The starting design is a 64-residue helical minibinder modelled against a DUF416 family protein from Echinimonadaceae. Nothing here has been tested at the bench: all structures and all effects on binding are computed predictions.

Target sequence: MAFNDQLRELQSWQQAAYCAAIAERMLPNFQLFAEANDSEAGRKARAILDTVWEHLTVAGSRIDFVKQAEKLQELMPDPSIDDSLGCFLGLDAALAVDHCLQLLIQKDAEQVVSISRLSRASVARFIEATSELDQNEKLSSHPLMVFEHDSQDEILTHVENKAKLDYQHNKQLRQLIREQGVSSIGIER

Starting design: MSKKEELDAAFERFLRENAGDFTPEEVEVLRLYWKLQPSPKSRTAEETIEIILKELEKYRRRKQ

Modelled complex:
Amino acid sequence: MAFNDQLRELQSWQQAAYCAAIAERMLPNFQLFAEANDSEAGRKARAILDTVWEHLTVAGSRIDFVKQAEKLQELMPDPSIDDSLGCFLGLDAALAVDHCLQLLIQKDAEQVVSISRLSRASVARFIEATSELDQNEKLSSHPLMVFEHDSQDEILTHVENKAKLDYQHNKQLRQLIREQGVSSIGIER
Amino acid sequence: MSKKEELDAAFERFLRENAGDFTPEEVEVLRLYWKLQPSPKSRTAEETIEIILKELEKYRRRKQ
Repeated sequence: MAFNDQLRELQSWQQAAYCAAIAERMLPNFQLFAEANDSEAGRKARAILDTVWEHLTVAGSRIDFVKQAEKLQELMPDPSIDDSLGCFLGLDAALAVDHCLQLLIQKDAEQVVSISRLSRASVARFIEATSELDQNEKLSSHPLMVFEHDSQDEILTHVENKAKLDYQHNKQLRQLIREQGVSSIGIER
Repeated sequence: MSKKEELDAAFERFLRENAGDFTPEEVEVLRLYWKLQPSPKSRTAEETIEIILKELEKYRRRKQ
């Protein structure tokens, strides 16, 4: 079965956990950009993603994800104003958080496919912008792309191991990602 | 020389002139932060380096 089809066939809570883990890998990329602009946006985006984790890890939570998505829209980097690599990578991370929110609002399986693709594309953007690859060097062999591929496989394996929502299992996933110690492009947490 | 090349040259000069202030690990952190700098359209190399050094100080505090 193709990887994207495996993602589409996950149960709704498994898809949400997958998205949260991907966004967690990317969030430091946005936080660094926001801090470099002396902006509170990084802390605010952290808080928004934490509401997604709360939904997955705490029984009885009541979160208005439409309101969280509205807050996130105010934090989006704007490449028409700032065309730096850091801005594009920050936008990718903010869009990843938005995919988490949209999945929880709409329960649309294409959100999980979209965030998986977004994360890989963001790593590729970083590699292509910062590396000189010759004709025989493949993007897929770059250590960060291998890290991205292996991380997505590990996340999929983790969420597949529980057929029903398990708050502790989702806490373990969050810890697994945070223990990587670096973001998808190597920014230390 | 393009604006980008001028800024990169200024950054490399800064690293050479201040090599004793940083560990090899810290130099790699600075290089990563330089690659991810916000648009330099309204900033000098010195202003960007100042921002990146503030981020390095935050990194150092997290490692303490």

Helix 2 of the binder lies against a largely nonpolar patch. Binder L36 sits among target L32, L85, G86, F126, I185 and I187. Around it, binder L32 meets target F126 and I187, binder Y33 meets target L32, and binder K35 rests on target T130. Binder Q37 makes a backbone hydrogen bond with target S84. In the following loop, binder P38 lies against target F33, A36 and N37, and binder S39 makes a backbone hydrogen bond with target D82.

On helix 3, binder I51 touches target A36, and binder E55 lies beside target L32 and E35. Binder Y59, R62 and K63 reach the target's C-terminal residues, E188 and R189. All mutations are in the binder, and each mutant is built on and compared with the incumbent, the best design so far.

## Mutant 1: E55W

E55W is predicted to bind more weakly than the starting design. The glutamate lies against target L32 and close to the like charge of target E35. Tryptophan removes that repulsion, yet the binder can no longer be placed reliably, perhaps because the indole is too bulky here.

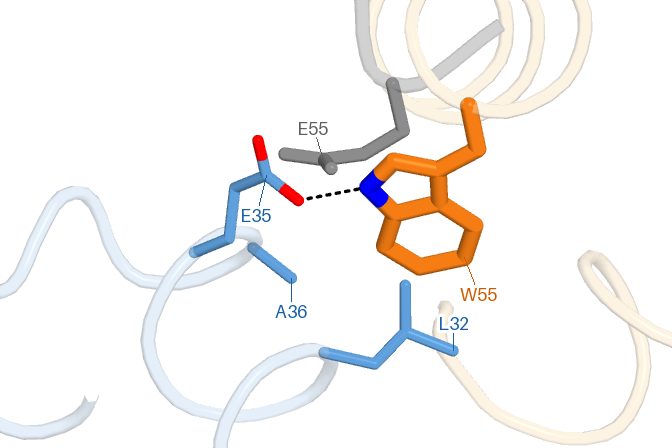
E55W beside target L32, E35 and A36, with the old side chain in gray, the new one in orange and target residues in blue. Each close-up shows one of several predicted models, with close polar atoms joined by dashes; a bond that most other predictions lack is treated as absent in the text.

## Mutant 2: K63R

K63R leaves the ranking essentially unchanged and is not kept. The lysine forms a salt bridge with target E188, whereas the arginine only grazes it. Binder R62 gains a hydrogen bond to the backbone of that same residue, which may offset the loss.

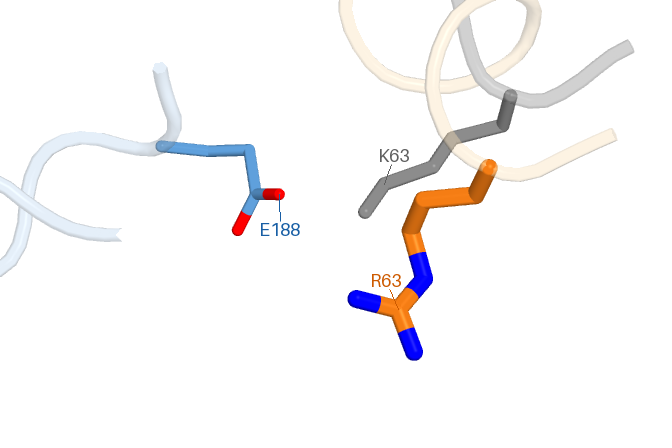
K63R next to target E188.

## Mutant 3: K35Y, S39Y, K41N

With K35Y, S39Y and K41N, the modelled interaction gets weaker. In the incumbent, binder K35 rests on target T130, S39 bonds to target D82, and K41 brushes target I81. The mutant has no dependable placement. Either tyrosine might crowd the interface, but the three effects cannot be separated.

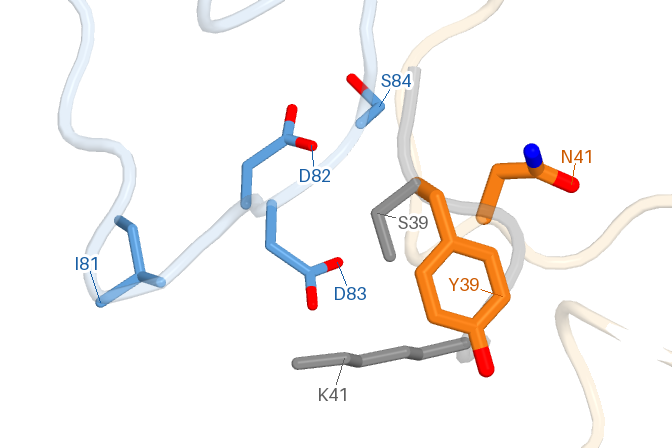
S39Y and K41N with target I81, D82, D83 and S84.

## Mutant 4: I51V, K54R, E57K

The combination of I51V, K54R and E57K ranks higher and becomes the incumbent. Valine keeps the isoleucine's contact with target A36, and position 57 has no lasting target contact before or after. Binder R54 forms a salt bridge with target D38, where the lysine had no regular partner.

Elsewhere, binder R43 also pairs with target D38 and binder R62 bonds to the backbone of target E188, while binder Q37 loses its bond to target S84. Better charge pairing plausibly explains the gain, although no mutation is tested alone.

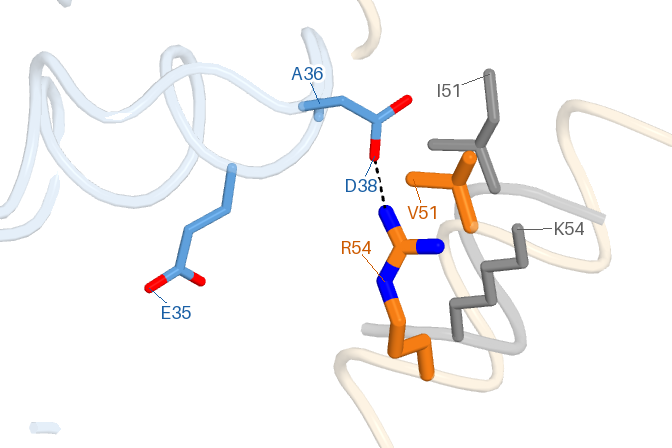
I51V and K54R near target E35, A36 and D38.

## Mutant 5: L36F

L36F is predicted to bind far more weakly. The leucine is surrounded by target L32, L85, G86, F126 and I187, and with phenylalanine the binding mode becomes uncertain. Both residues are hydrophobic, so the likely difficulty is fitting a larger, flat ring into that space.

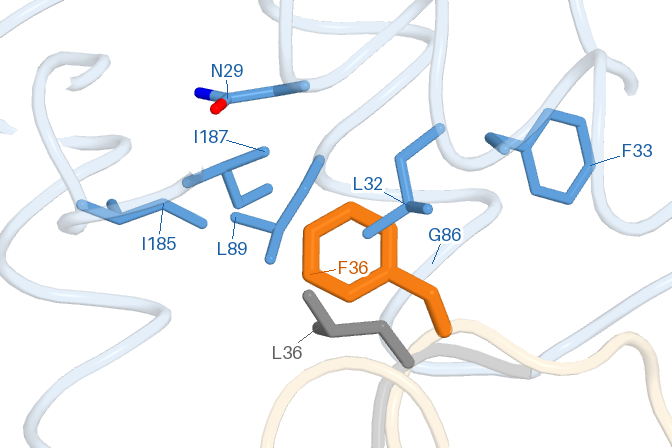
L36F among target N29, L32, F33, G86, L89, I185 and I187.

## Mutant 6: L36I, Y59F, R62Y

Together, L36I, Y59F and R62Y rank far lower, and no well-defined complex emerges. Isoleucine branches nearer the backbone than leucine and may fit the nonpolar patch poorly. However, binder Y59 also loses its hydroxyl beside target E188, and the arginine that bonded to the backbone of target E188 and R189 is gone, so the cause may be shared.

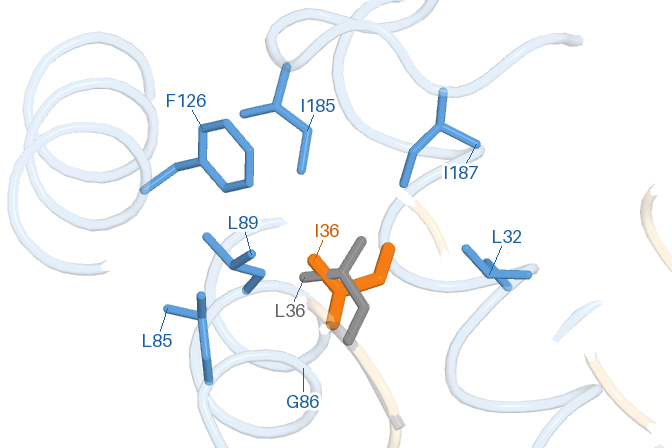
L36I with target L32, L85, G86, L89, F126, I185 and I187.

## Mutant 7: R54M

The modelled interaction gets weaker with R54M. Methionine finds no lasting contact to replace the arginine's salt bridge with target D38, and binder R43 loses its bridge to that aspartate as well. This supports the inference that charge pairing contributes to the gain in mutant 4.

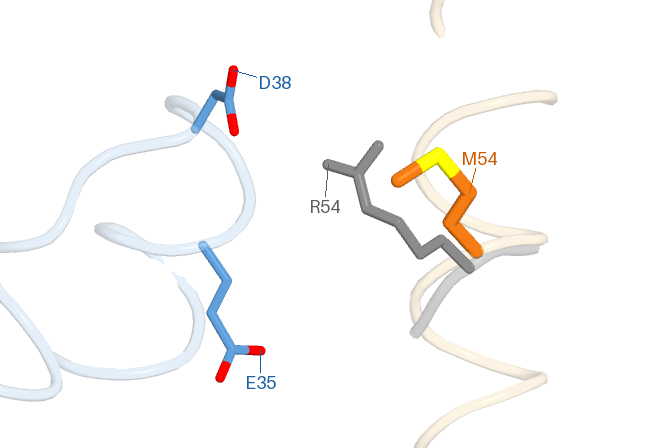
R54M near target E35 and D38.

## Mutant 8: S39F, R43N, R54V

The mutant carrying S39F, R43N and R54V is predicted to bind much more weakly. It lacks both arginines that pair with target D38, of which binder R43 also bonds to the backbone of target A36. It also puts a nonpolar ring where serine meets the acidic target D82. Any of these could be costly, and the new contacts are too uncertain to read.

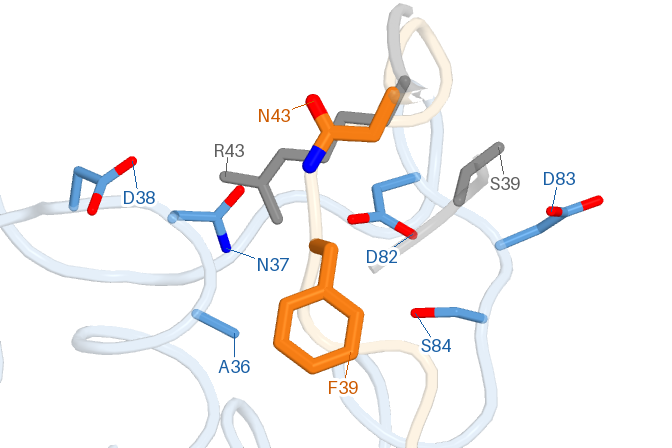
S39F and R43N, with the mutant overlaid on the earlier design's pose, beside target A36, N37, D38, D82, D83 and S84.

## Mutant 9: Y33W

Y33W ranks far lower. The tyrosine leans on target L32, while the tryptophan mutant has no reliable position on the target. So modest a contact does not explain so large a drop, though the bigger ring might disturb the seating of helix 2.

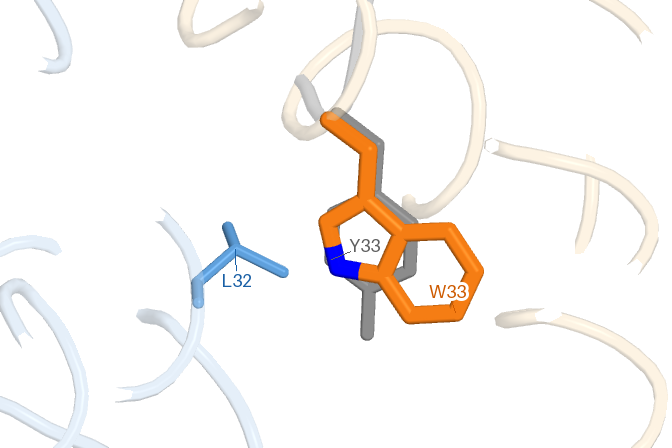
Y33W next to target L32.

## Mutant 10: L32N, R54Y, K58H

L32N, R54Y and K58H make the modelled interaction much weaker and leave the binder's placement unresolved. A polar amide replaces the leucine that meets target F126 and I187. The side chains forming salt bridges, binder R54 with target D38 and binder K58 with target E35, are also replaced. Both nonpolar contact and charge pairing probably suffer.

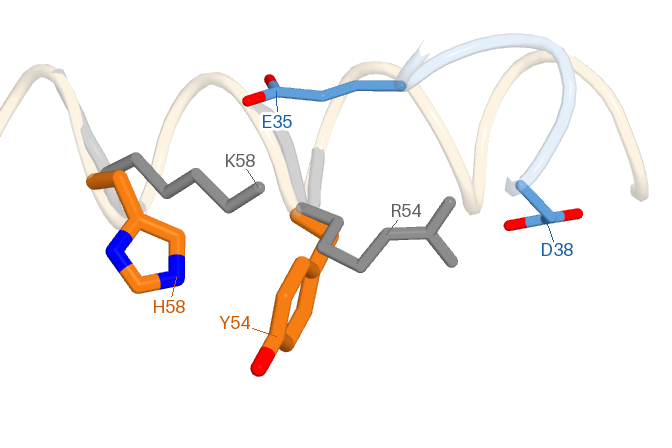
K58H and R54Y, with the mutant overlaid on the earlier design's pose, near target E35 and D38.

## Mutant 11: K35Y

On its own, K35Y is predicted to bind far more weakly. The lysine lies along target T130, and the tyrosine mutant yields no trustworthy arrangement. A rigid ring may be unable to follow the path of the flexible chain, or the positive charge may matter.

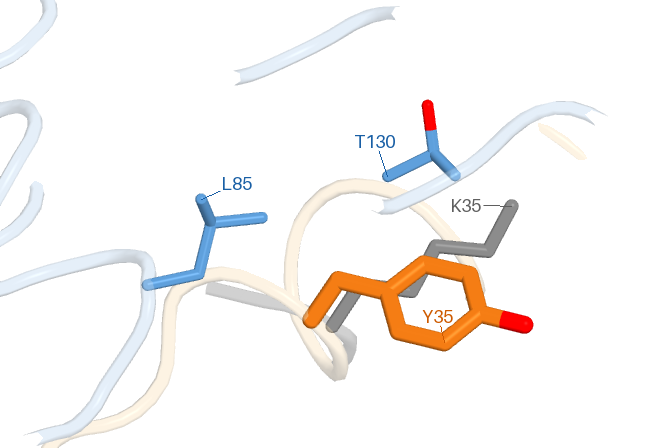
K35Y beside target L85 and T130.

## Mutant 12: K35I

K35I ranks far below the incumbent, again without a settled binding mode. Neither an aromatic nor a branched aliphatic residue substitutes for the lysine at target T130. This suggests a need for its slender shape or its charge, although it shows no salt bridge with the target.

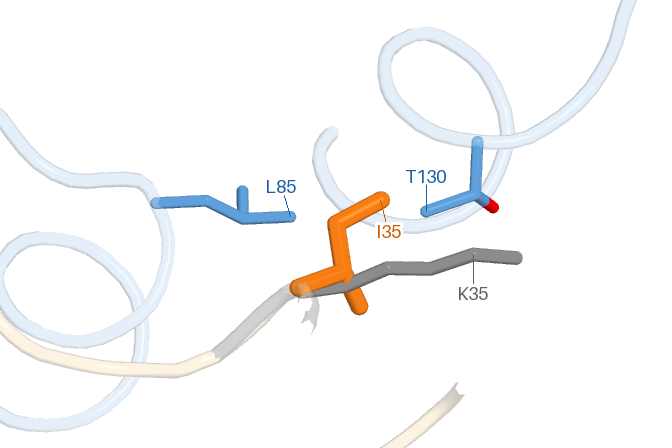
K35I beside target L85 and T130.

## Mutant 13: F11L, L36K, T48L

With F11L, L36K and T48L, predicted binding is much weaker and the complex is poorly defined. Burying a charge where leucine meets target L85, F126 and their neighbours is the most obvious liability. Binder F11 and T48 make no consistent target contact, but changing them could affect the binder's own fold.

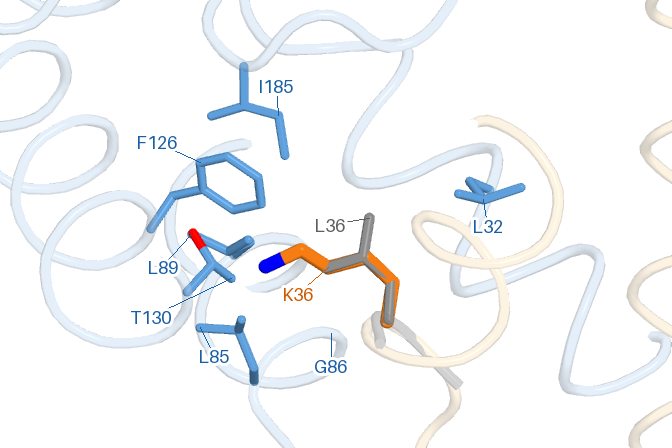
L36K, with the mutant overlaid on the earlier design's pose, among target L32, L85, G86, L89, F126, T130 and I185.

## Mutant 14: P38V

P38V is predicted to bind far more tightly and becomes the incumbent. The proline lies against target F33, A36 and N37, whereas valine only skims target S84 and L85, so its own contacts do not explain the gain.

The new contacts come from its neighbours. Binder L36 forms a backbone-to-backbone hydrogen bond with target G86, S39 settles against target S84, and K41 makes a backbone hydrogen bond with target D83. Binder E25 also leaves the like charge of target E188. In exchange, binder L32 loses target I187 and binder L36 loses target L32. Removing proline's constraint on the backbone probably lets this segment reseat against the target loop.

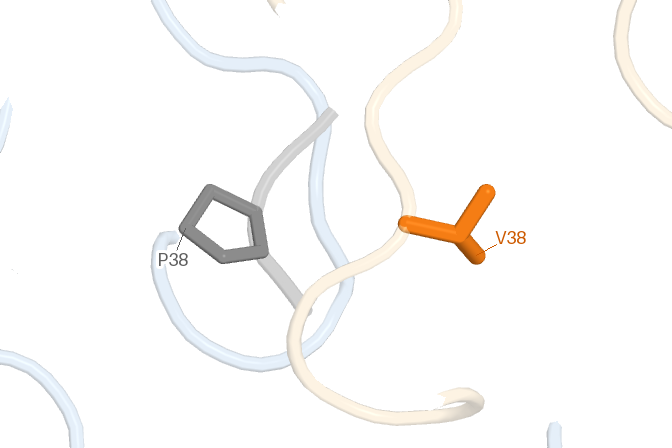
P38V, with the old binder overlaid on the new pose and no target residue near enough to be drawn.

## Mutant 15: L32M, K41D, S42P

The modelled interaction gets far weaker with L32M, K41D and S42P. Methionine loses the leucine's contact with target F126. Binder D41 only brushes target I81, D82 and D83, without the lysine's backbone bond, and position 42 remains marginal. Binder S39 loses hydrogen bonds to target D82 and the D83 backbone, and binder R43 loses its bond to target N37. Charge repulsion, a stiffened loop and lost nonpolar contact could each contribute.

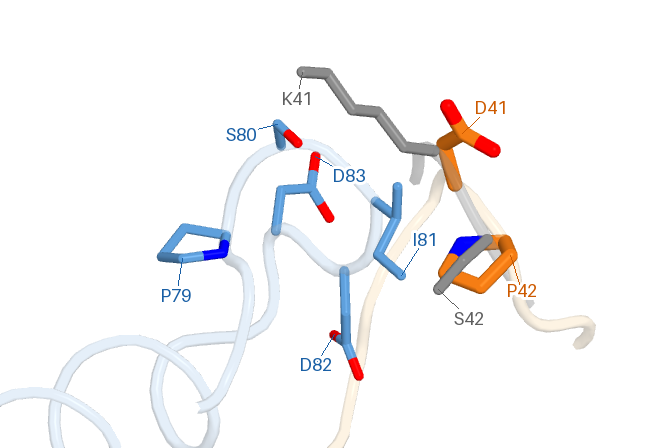
K41D and S42P along target P79, S80, I81, D82 and D83.

## Mutant 16: Q37F

Q37F makes the modelled interaction stronger and is carried forward. Glutamine contacts target A36, while phenylalanine extends across target L32, F33 and A36. The ring appears to cover nonpolar surface that binder residues 36 and 38 vacate in mutant 14. Binder K58 also comes against target E35, and binder R43 gives up its hydrogen bond to target N37.

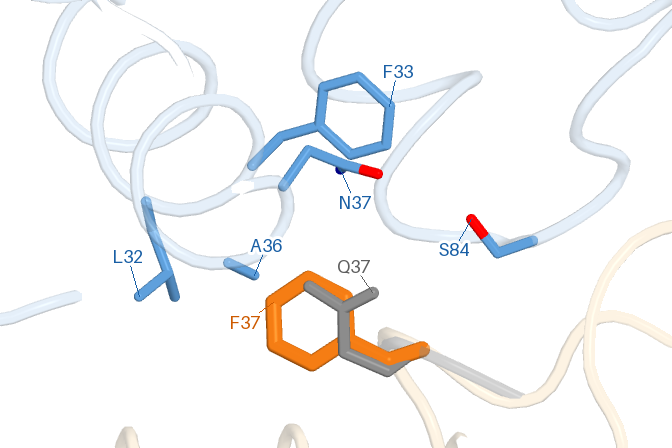
Q37F with target L32, F33, A36, N37 and S84.

## Mutant 17: L32F, F37W, S39Q

Combining L32F, F37W and S39Q gives a mutant that ranks lower, so the incumbent stands. The larger rings reach further, binder F32 adding target I187 and binder W37 adding target G86. Binder Q39 keeps a hydrogen bond to target D82 but lacks the serine's bonds to target D83.

New hydrogen bonds join the backbones of binder L36 and target L85, and link binder S42 to target D83. However, binder L36 loses target F126, V51 loses target A36, and R43 loses its salt bridge with target D82. The added bulk may displace contacts worth more than those it creates.

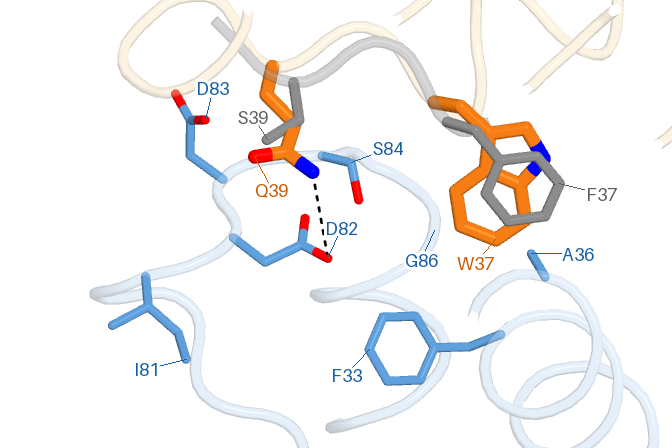
F37W and S39Q with target F33, A36, I81, D82, D83, S84 and G86.

## Final design

The best design overall is mutant 16, which carries Q37F, P38V, I51V, K54R and E57K. It ranks far higher than the starting design, and its interface is predicted with confidence.

Final sequence: MSKKEELDAAFERFLRENAGDFTPEEVEVLRLYWKLFVSPKSRTAEETIEVILRELKKYRRRKQ

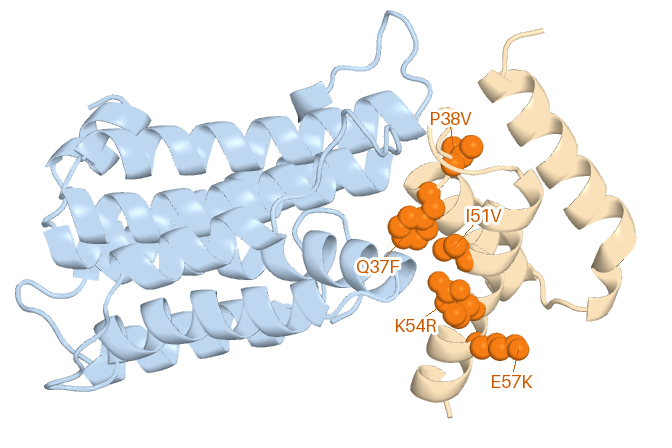
The whole final complex, with the target in pale blue, the binder in pale orange and side chains that differ from the start as orange spheres.

## What the predictions favor

The predictions favor a closely fitted nonpolar centre on binder helix 2. Leucine at 36 meets target L85 and F126 and bonds through its backbone to target G86, leucine at 32 meets target F126, and phenylalanine at 37 covers target L32, F33 and A36. Lysine is preferred at binder position 35, against target T130, and tyrosine over tryptophan at 33.

In the binder loop, valine is strongly favored over proline at 38, apparently because it lets the small S39 side chain and the K41 backbone engage the acidic target loop at D82 and D83. Basic residues suit the rim. In the final model, binder R43 pairs with target D82, R54 bonds to the backbone of target A36, and K58 lies against target E35, while binder V51 adds nonpolar contact with target A36.

The changes to avoid, on the evidence of single mutations, are phenylalanine at binder position 36, tyrosine or isoleucine at 35, tryptophan at 33 or 55, and methionine at 54. Less directly, the combined mutants argue against polar or charged residues at 32 and 36, bulky residues at 39, and negative charge facing the target's acidic loop.